# Interface mutations in a minibinder against chorismate lyase

The surface covered by the binder, on a chorismate lyase from Streptosporangiales, was formed mainly by two stretches of the chain. One comprised helices near the amino terminus and a short connecting loop; the other, a proline-rich segment leading into a strand. Together they presented nonpolar side chains interspersed with histidines and exposed backbone.

Target sequence: MLQRIAPLPVSAEAFTDPRTRALLSHPGSTTCLLEHLLNDRLTVSALEVSRAAVGRTCPEAAAPLGLPADAPVLVRRTTLGIARRHVSRNLVLAPLGRLPWAERLLRSCAAPLGPQLPQPHHRRPLGLGVDAWSPGRAAACRWYLIIDPGSAQPALFIRETFNPQLFDPATSSRSPMESA

The series began from this 74-residue minibinder: DLFKDLDKAIEDFAKQPITLESIQKLSDDVHAAIVKANGGDAKKATDWALDPLGRKILKHIEKTFVEALVKAAQ

Predicted complex (target, then binder):
Amino acid sequence: MLQRIAPLPVSAEAFTDPRTRALLSHPGSTTCLLEHLLNDRLTVSALEVSRAAVGRTCPEAAAPLGLPADAPVLVRRTTLGIARRHVSRNLVLAPLGRLPWAERLLRSCAAPLGPQLPQPHHRRPLGLGVDAWSPGRAAACRWYLIIDPGSAQPALFIRETFNPQLFDPATSSRSPMESA
Amino acid sequence: DLFKDLDKAIEDFAKQPITLESIQKLSDDVHAAIVKANGGDAKKATDWALDPLGRKILKHIEKTFVEALVKAAQ
Repeated sequence: MLQRIAPLPVSAEAFTDPRTRALLSHPGSTTCLLEHLLNDRLTVSALEVSRAAVGRTCPEAAAPLGLPADAPVLVRRTTLGIARRHVSRNLVLAPLGRLPWAERLLRSCAAPLGPQLPQPHHRRPLGLGVDAWSPGRAAACRWYLIIDPGSAQPALFIRETFNPQLFDPATSSRSPMESA
Repeated sequence: DLFKDLDKAIEDFAKQPITLESIQKLSDDVHAAIVKANGGDAKKATDWALDPLGRKILKHIEKTFVEALVKAAQ
């Protein structure tokens, strides 16, 4: 079983697959990029919405959201797929009581969130690394904030994990590629 | 124009190590280019990006982004 490794020291270049690097560094809609890379439409194949303490669900989200560990958040977990194949898993947290539009989005949106977010929005990259996908299988992941353009408050914390059979999570300790 | 600004932002990004800092700069440059293309109006830029034409243009740019990263990895 592969252990979760610490987030990379903010370098996607450790990942050897250029499609994985593109997903981890992409500034726009992950859903749109995935549909482009796979030449197909993504759909939601699983969706759960629940309420939990941020520290119990995703401790790395607490500080970026400006929350104590015991603060309640709305938690949305999705699996996105093409046909019957899983493509990505997504964890989205919204602070309860902060931004009604963010809570409504998580509670009511049955579709992938990327296209439903206001654009251009302030995406703030927080980290990237490797997470467990299944026993013995690691996957590339990234996490970031969506900043509410009206109030400048953190609206959503998002963590995206990409199926390793589609997007190779292999990393290397070699020097960064020399530029031409 | 918008495409020129976005192409430059992507090109500049591809010449740098990929870090949280350079990713943030790329995001800022892309956002600024879209806002500039909408007369400096951030709300208008938001409405444009949700419009079918704006989305089609952004999809084209995402394709260019992938191609640039593939080239930089060689």

Nothing was tested at the bench, and all structures and changes in binding described here were computed predictions. Each mutant was made from, and compared with, the best design so far, termed the reference.

## L20G and T46E

The double mutant L20G/T46E was predicted to bind worse than the starting design. Leu20, in binder helix 2, had rested against target Pro125, Leu126 and Gly127, while the binder's loop residue Thr46 only grazed Gln119 and Pro120. The mutant could not be placed reliably on the target. Glycine plausibly removed useful nonpolar packing, but the effects of the two mutations could not be separated.

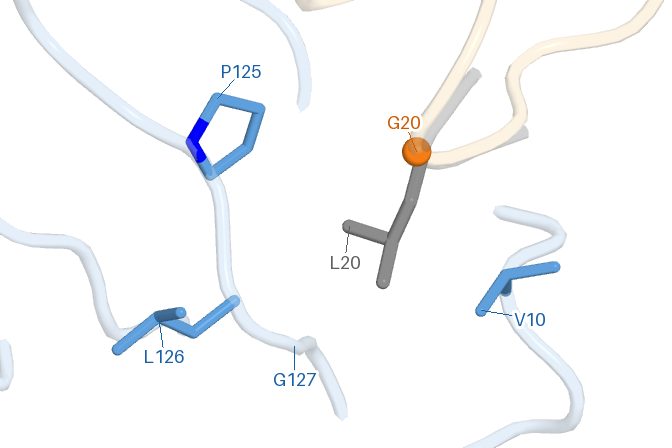
L20G overlaid on the earlier pose, with the old side chain in gray, the new residue in orange and target Val10, Pro125, Leu126 and Gly127 in blue. In every panel, a dashed line is a polar contact in that particular model; the discussion ignores those that don't recur across predictions.

## E62K

E62K lowered predicted binding. Glu62, in binder helix 3, had made only marginal contact with target His26, Gly28, Ser29 and Cys32. No dependable complex emerged with lysine, leaving it unclear whether the reversed charge or the longer side chain mattered.

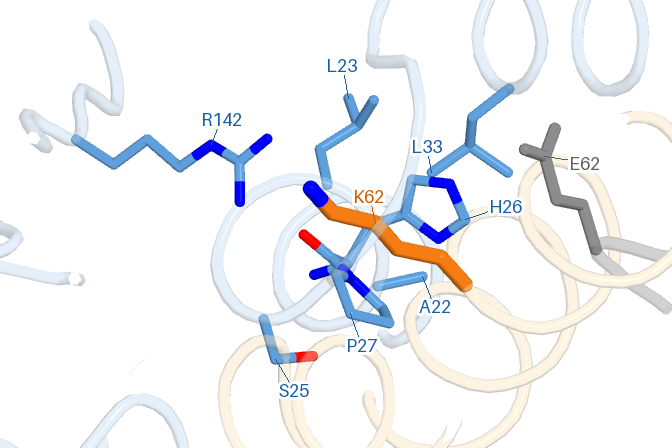
E62K overlaid on the earlier pose, near target His26, Pro27, Leu33 and Arg142.

## E62A

With E62A, the binder was predicted to bind worse, and the starting design remained the reference. Alanine removed the carboxylate beside the target's His26–Ser29 loop, and the binding mode became uncertain. The faint contacts of Glu62 did not explain this, although simply shortening the side chain evidently did not help.

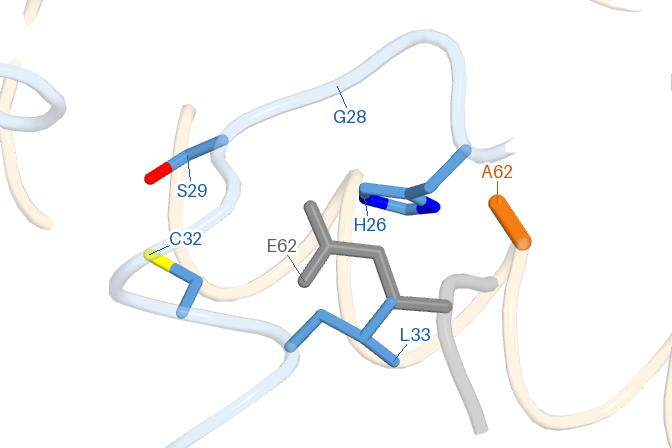
E62A overlaid on the earlier pose, near target His26, Gly28, Ser29, Cys32 and Leu33.

## I18K

The I18K mutant was expected to bind worse than the reference. Ile18, in a binder loop, had packed against target Ala12, Glu13 and Ser25 while its backbone hydrogen-bonded to the Ser11–Glu13 stretch. Lysine gave no well-defined complex, perhaps because a flexible, charged side chain could not replace the branched hydrocarbon that seated this loop.

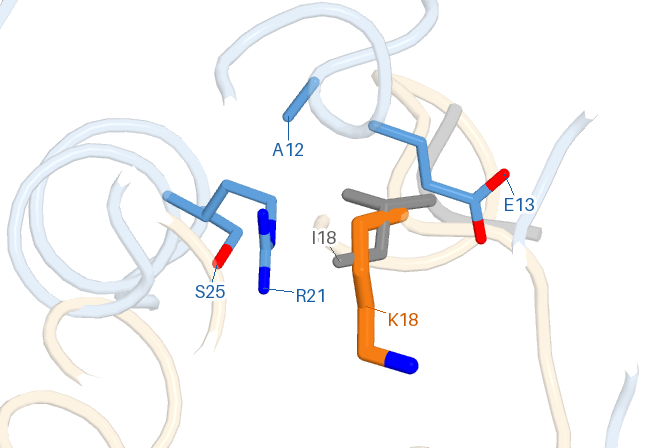
I18K overlaid on the earlier pose, beside target Ala12, Glu13, Arg21 and Ser25.

## D47F

D47F was predicted to bind far better and became the reference. Asp47, in a binder loop, had made no persistent contact, whereas Phe47 lay against target Leu117 and Pro118. The binder shifted: its Ile18, Val30 and Glu62 gained packing against Arg21, Pro27 and Cys32, respectively, and its Ala49 left Gln119. An aromatic ring can bury leucine and proline surfaces without the cost of desolvating a charge, which probably underlay the gain.

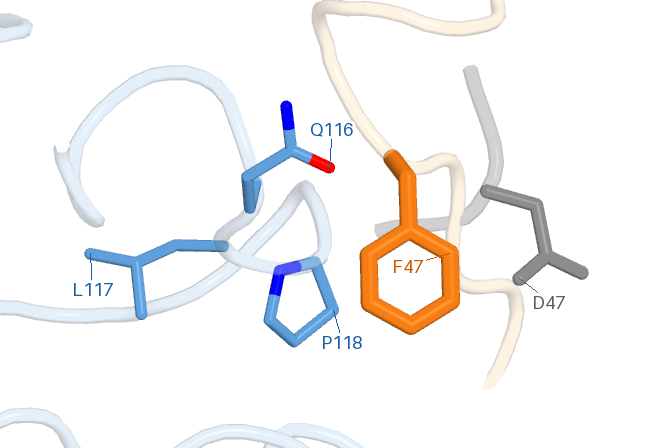
D47F with the old binder overlaid on the new pose, beside target Gln116, Leu117 and Pro118.

## I18L and H31M

Combining I18L with H31M weakened predicted binding. In the binder loop, Leu18 kept isoleucine's packing against target Ala12 and Arg21 and still bonded to Glu13 through its backbone. In helix 2, His31 had leaned on target His122, but Met31 merely brushed His121. Binder Glu62 gained a hydrogen bond to the Leu33 backbone, while binder Phe65 and Val66 lost contact with Pro27 and His36. The local change was greater at position 31, although neither mutation was tested alone.

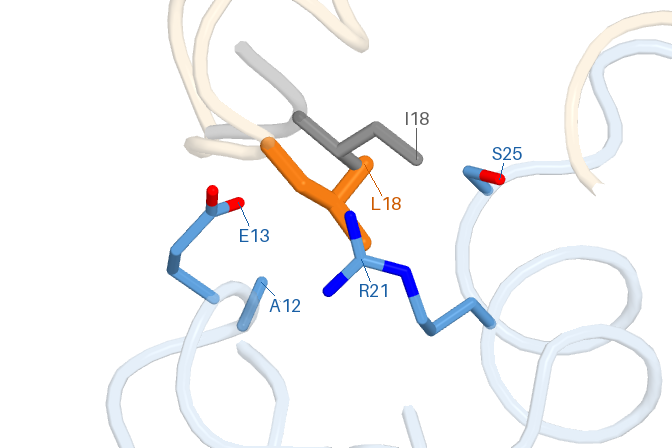
I18L beside target Ala12, Glu13, Arg21 and Ser25.

## E62S

The E62S mutant was predicted to bind better, and serine was carried forward alongside Phe47. Glu62 had by now settled against target Cys32 and His36; Ser62 instead packed against Leu33 and hydrogen-bonded to its backbone. Its helix 3 neighbors Lys63 and Val66 gained contacts with target His36 and Leu37. A small residue with a hydroxyl may have let the helix sit closer while supplying a bond that alanine could not, though alanine had been tried only before D47F.

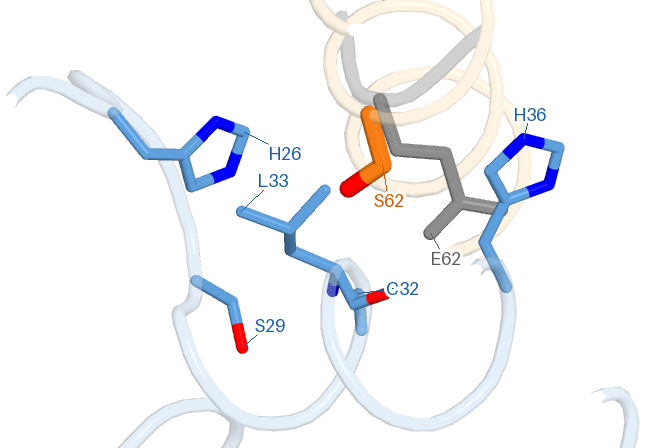
E62S among target His26, Ser29, Cys32, Leu33 and His36.

## W48T and F65L

Together, W48T and F65L gave a mutant predicted to bind far worse. The binder's loop residue Trp48 had covered target Gln119, whereas Thr48 only skimmed Pro115, Leu117 and Gln119. In helix 3, Phe65 had spanned target Ala22, Ser25, His26 and Pro27, of which Leu65 retained Ala22 and His26. The binder moved, losing the hydrogen bond from its Asp28 to His122 and the packing of its Val30 and His31 against Pro27 and His121. Removing either aromatic side chain, or both, could have been responsible.

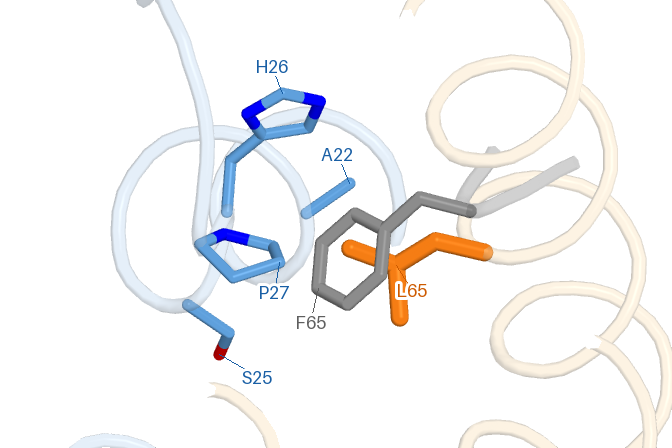
F65L beside target Ala22, Ser25, His26 and Pro27.

## S62Y

Predicted binding fell sharply with S62Y. Tyrosine gave up serine's hydrogen bond to target Leu33, but bonded to the backbone of Gly28 and Ser29 and extended its packing to His26 and Cys32. Binder His31 and Thr46 also gained contacts with His121 and Pro149. However, helix 2 lost the hydrogen bonds from Gln24 and Asp28 to target Arg123 and His122, and His31 no longer lay against His122. The bulky ring seemed to win local contacts at the expense of the fit along the strand.

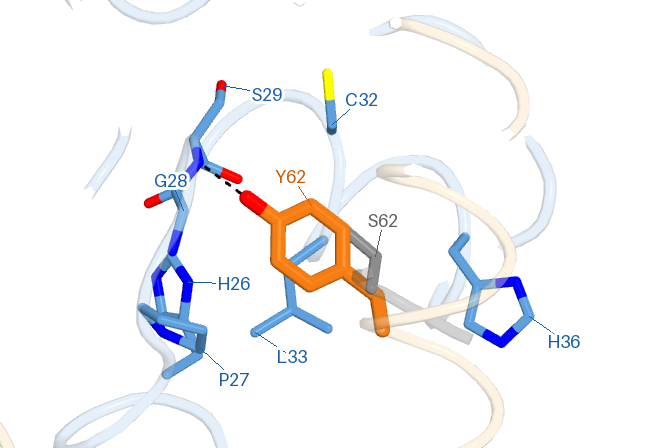
S62Y among target His26, Gly28, Ser29, Cys32 and Leu33.

## F65G

F65G was predicted to bind far worse than the reference. It deleted the ring that had covered target Ala22 and Ser25–Pro27, and no reliable placement was found. Glycine probably left a gap at the interface and may also have destabilized binder helix 3.

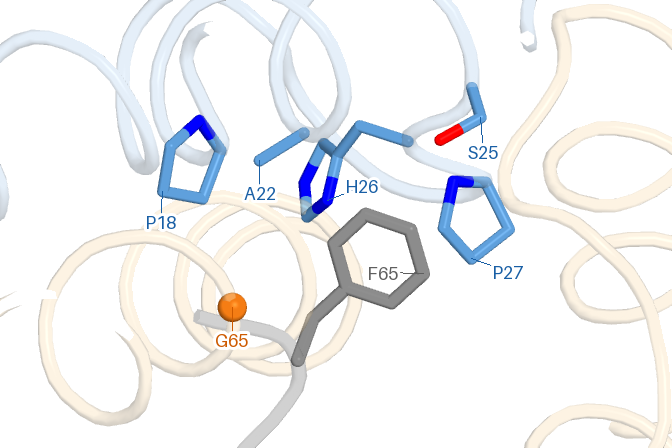
F65G overlaid on the earlier pose, near target Pro18, Ala22, Ser25, His26 and Pro27.

## H31Y

H31Y left predicted binding about the same and was not retained. Like histidine, tyrosine at this helix 2 position lay along target Pro120, His121 and His122, and it added a hydrogen bond to His122. Binder Thr46 gained contact with Pro118, but binder Leu20, Gln24 and Val35 lost interactions with Gly127, Arg123 and Pro120. Either ring apparently suited the site, with gains and losses roughly cancelling.

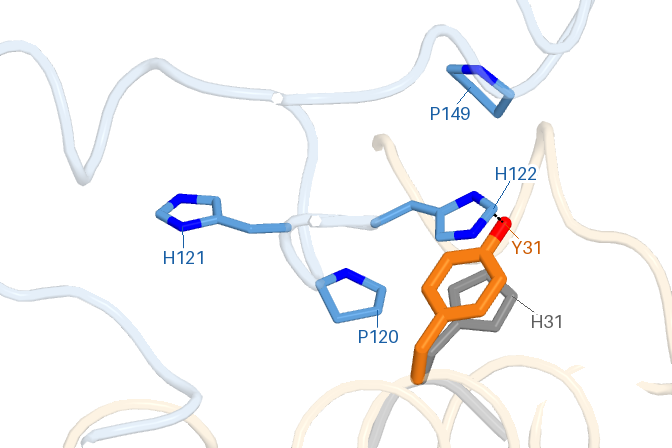
H31Y beside target Pro120, His121, His122 and Pro149.

## F65W and V66I

The helix 3 pair F65W and V66I made predicted binding far worse. Trp65 kept phenylalanine's contacts, reached target Leu33 and hydrogen-bonded to the Ala22 backbone. Ile66 likewise added Leu33 to valine's partners, His36 and Leu37. In the binder loop, Ala49 gained target Pro115 while Phe47 lost Leu117. These mostly added contacts did not explain the decline, although two enlarged neighbors may have crowded the interface.

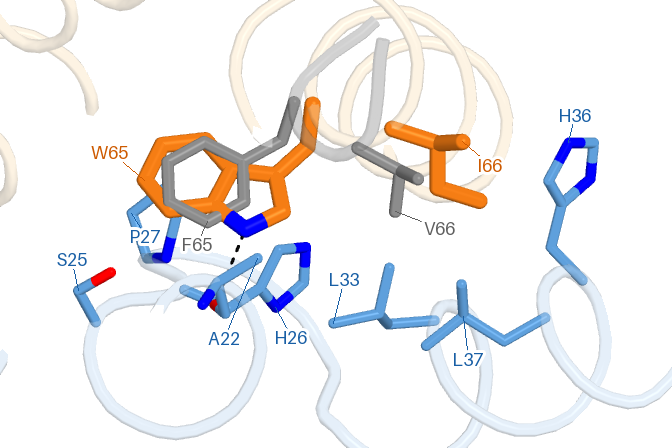
F65W and V66I beside target Ala22, His26, Pro27, Leu33, His36 and Leu37.

## L20V and S62T

A mutant carrying L20V and S62T was predicted to bind about as well as the reference, which was kept. In helix 2, Val20 held target Pro125 but no longer reached Leu126 or Gly127. In helix 3, Thr62 packed against target Leu33 and His36 without serine's hydrogen bond. Binder Val70 gained Arg19, whereas binder Gln24, Val35 and Thr46 lost interactions with Arg123, Pro120 and Gln119. These conservative changes were tolerated as a pair, suggesting that the serine bond was not indispensable.

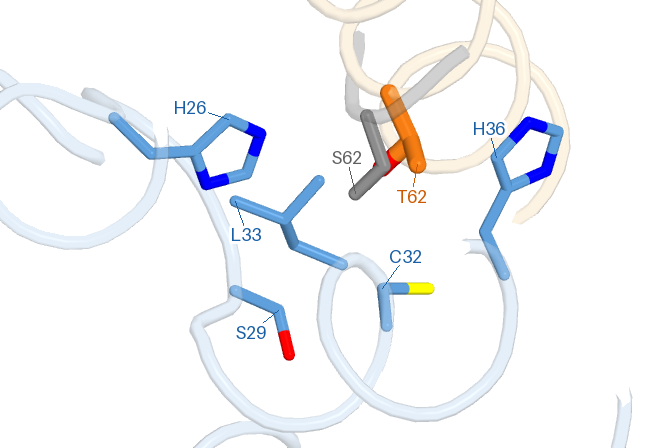
S62T among target His26, Ser29, Cys32, Leu33 and His36.

## K43Y

K43Y caused a large drop in predicted binding. The binder's loop residue Lys43 had rested on target Gly150, but Tyr43 found no lasting partner. The binder shifted, and its Leu20, Gln24 and His31 lost interactions with Gly127, Arg123 and His121. The flexible lysine may have fitted this spot in a way that a rigid ring could not.

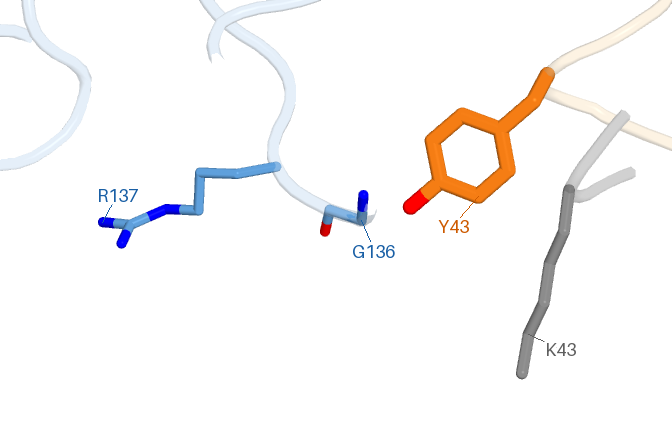
K43Y with the old binder overlaid on the new pose, near target Gly136 and Arg137.

## T46I

The T46I mutant was predicted to bind far worse. In the reference, this binder loop residue hydrogen-bonded to the backbone of target Gln119 through both its main chain and its side chain. Isoleucine kept the branching but replaced the hydroxyl with a larger nonpolar group, and no convincing complex resulted. Disruption of this polar pairing was a likely cause.

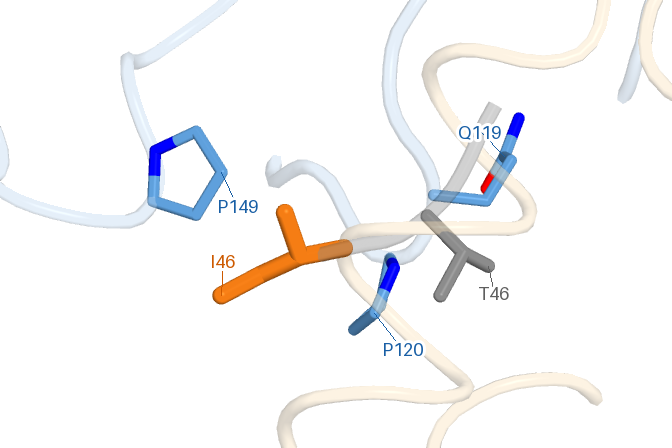
T46I overlaid on the earlier pose, beside target Gln119, Pro120 and Pro149.

## L58E and F65L

With L58E and F65L, both in helix 3, the binder was predicted to bind better, and this mutant became the reference. Glu58 preserved leucine's packing against target Ser29 and Cys32 and added a hydrogen bond to the Ser29 backbone. Leu65 again kept Ala22 and His26 while giving up Ser25 and Pro27. Binder Ser27 gained a bond to the Arg123 backbone, and binder Ile61 and Leu69 gained packing against His26 and Arg21. Neither mutation could be credited alone, but the tolerance of Leu65 here suggested that W48T had contributed to the earlier decline.

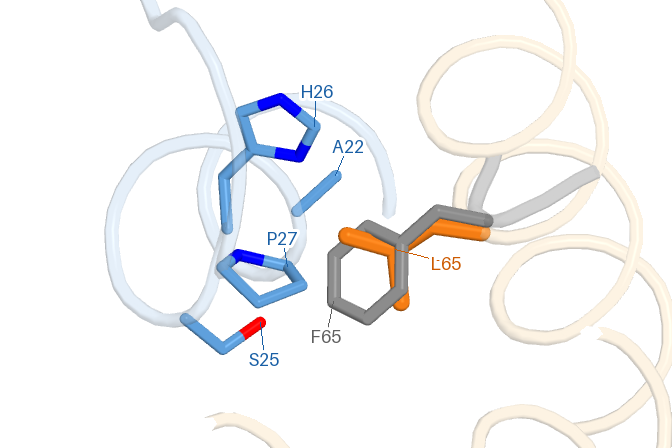
F65L near target Ala22, Ser25, His26 and Pro27.

## L65E

L65E was predicted to bind far worse, so leucine was retained. Binder Leu65 had packed against target Ala22 and His26, whereas glutamate left the binding mode unresolved. Burying a carboxylate against an alanine methyl group and a histidine ring probably cost more in desolvation than it returned.

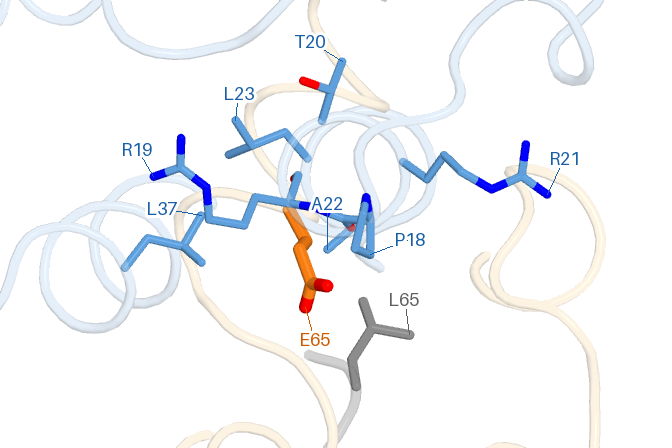
L65E overlaid on the earlier pose, near target Pro18, Arg19, Arg21, Ala22 and Leu37.

## The combination of D47F, L58E, E62S and F65L

The best design carried D47F, L58E, E62S and F65L. Its interface was modelled with confidence, and it was predicted to bind far better than the starting design.

Its sequence was: DLFKDLDKAIEDFAKQPITLESIQKLSDDVHAAIVKANGGDAKKATFWALDPLGRKIEKHISKTLVEALVKAAQ

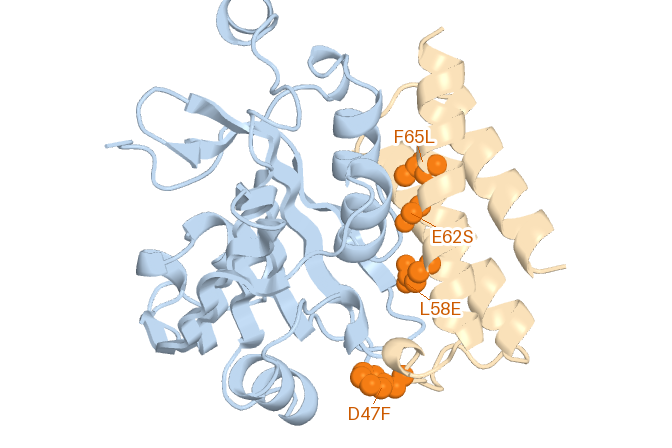
The whole complex, with the target in pale blue, the binder in pale orange and the side chains that differ from the start as orange spheres.

On the target's proline-rich segment, the predictions favored an aromatic residue over aspartate at binder position 47, the change that gave the largest gain. Phe47 first met Leu117 and Pro118, and lay against Gln116 in the best design. Nearby, they favored keeping the binder's Thr46, with its hydroxyl bonded to the Gln119 backbone, along with Lys43 and probably Trp48. Along target Pro120–Gly127, histidine or tyrosine served at binder position 31, and an aliphatic side chain appeared suitable at 20.

On the target's amino-terminal helices and loop, the predictions favored isoleucine at binder position 18 and a small hydroxyl-bearing residue at 62, facing Leu33. Position 65 was best filled by leucine or phenylalanine against Ala22 and His26, and Glu58, favored in combination with Leu65, bonded to the target backbone at Ser29.

The changes to avoid, according to the predictions, were lysine at 18, tyrosine at 43, isoleucine at 46, glycine or glutamate at 65, and lysine, alanine or tyrosine at 62. Enlarging 65 and 66 together was also disfavored. On helix 3, extra bulk added local contacts but lowered predicted binding, which suggested that side chains there had to leave the binder seated on both parts of the target surface.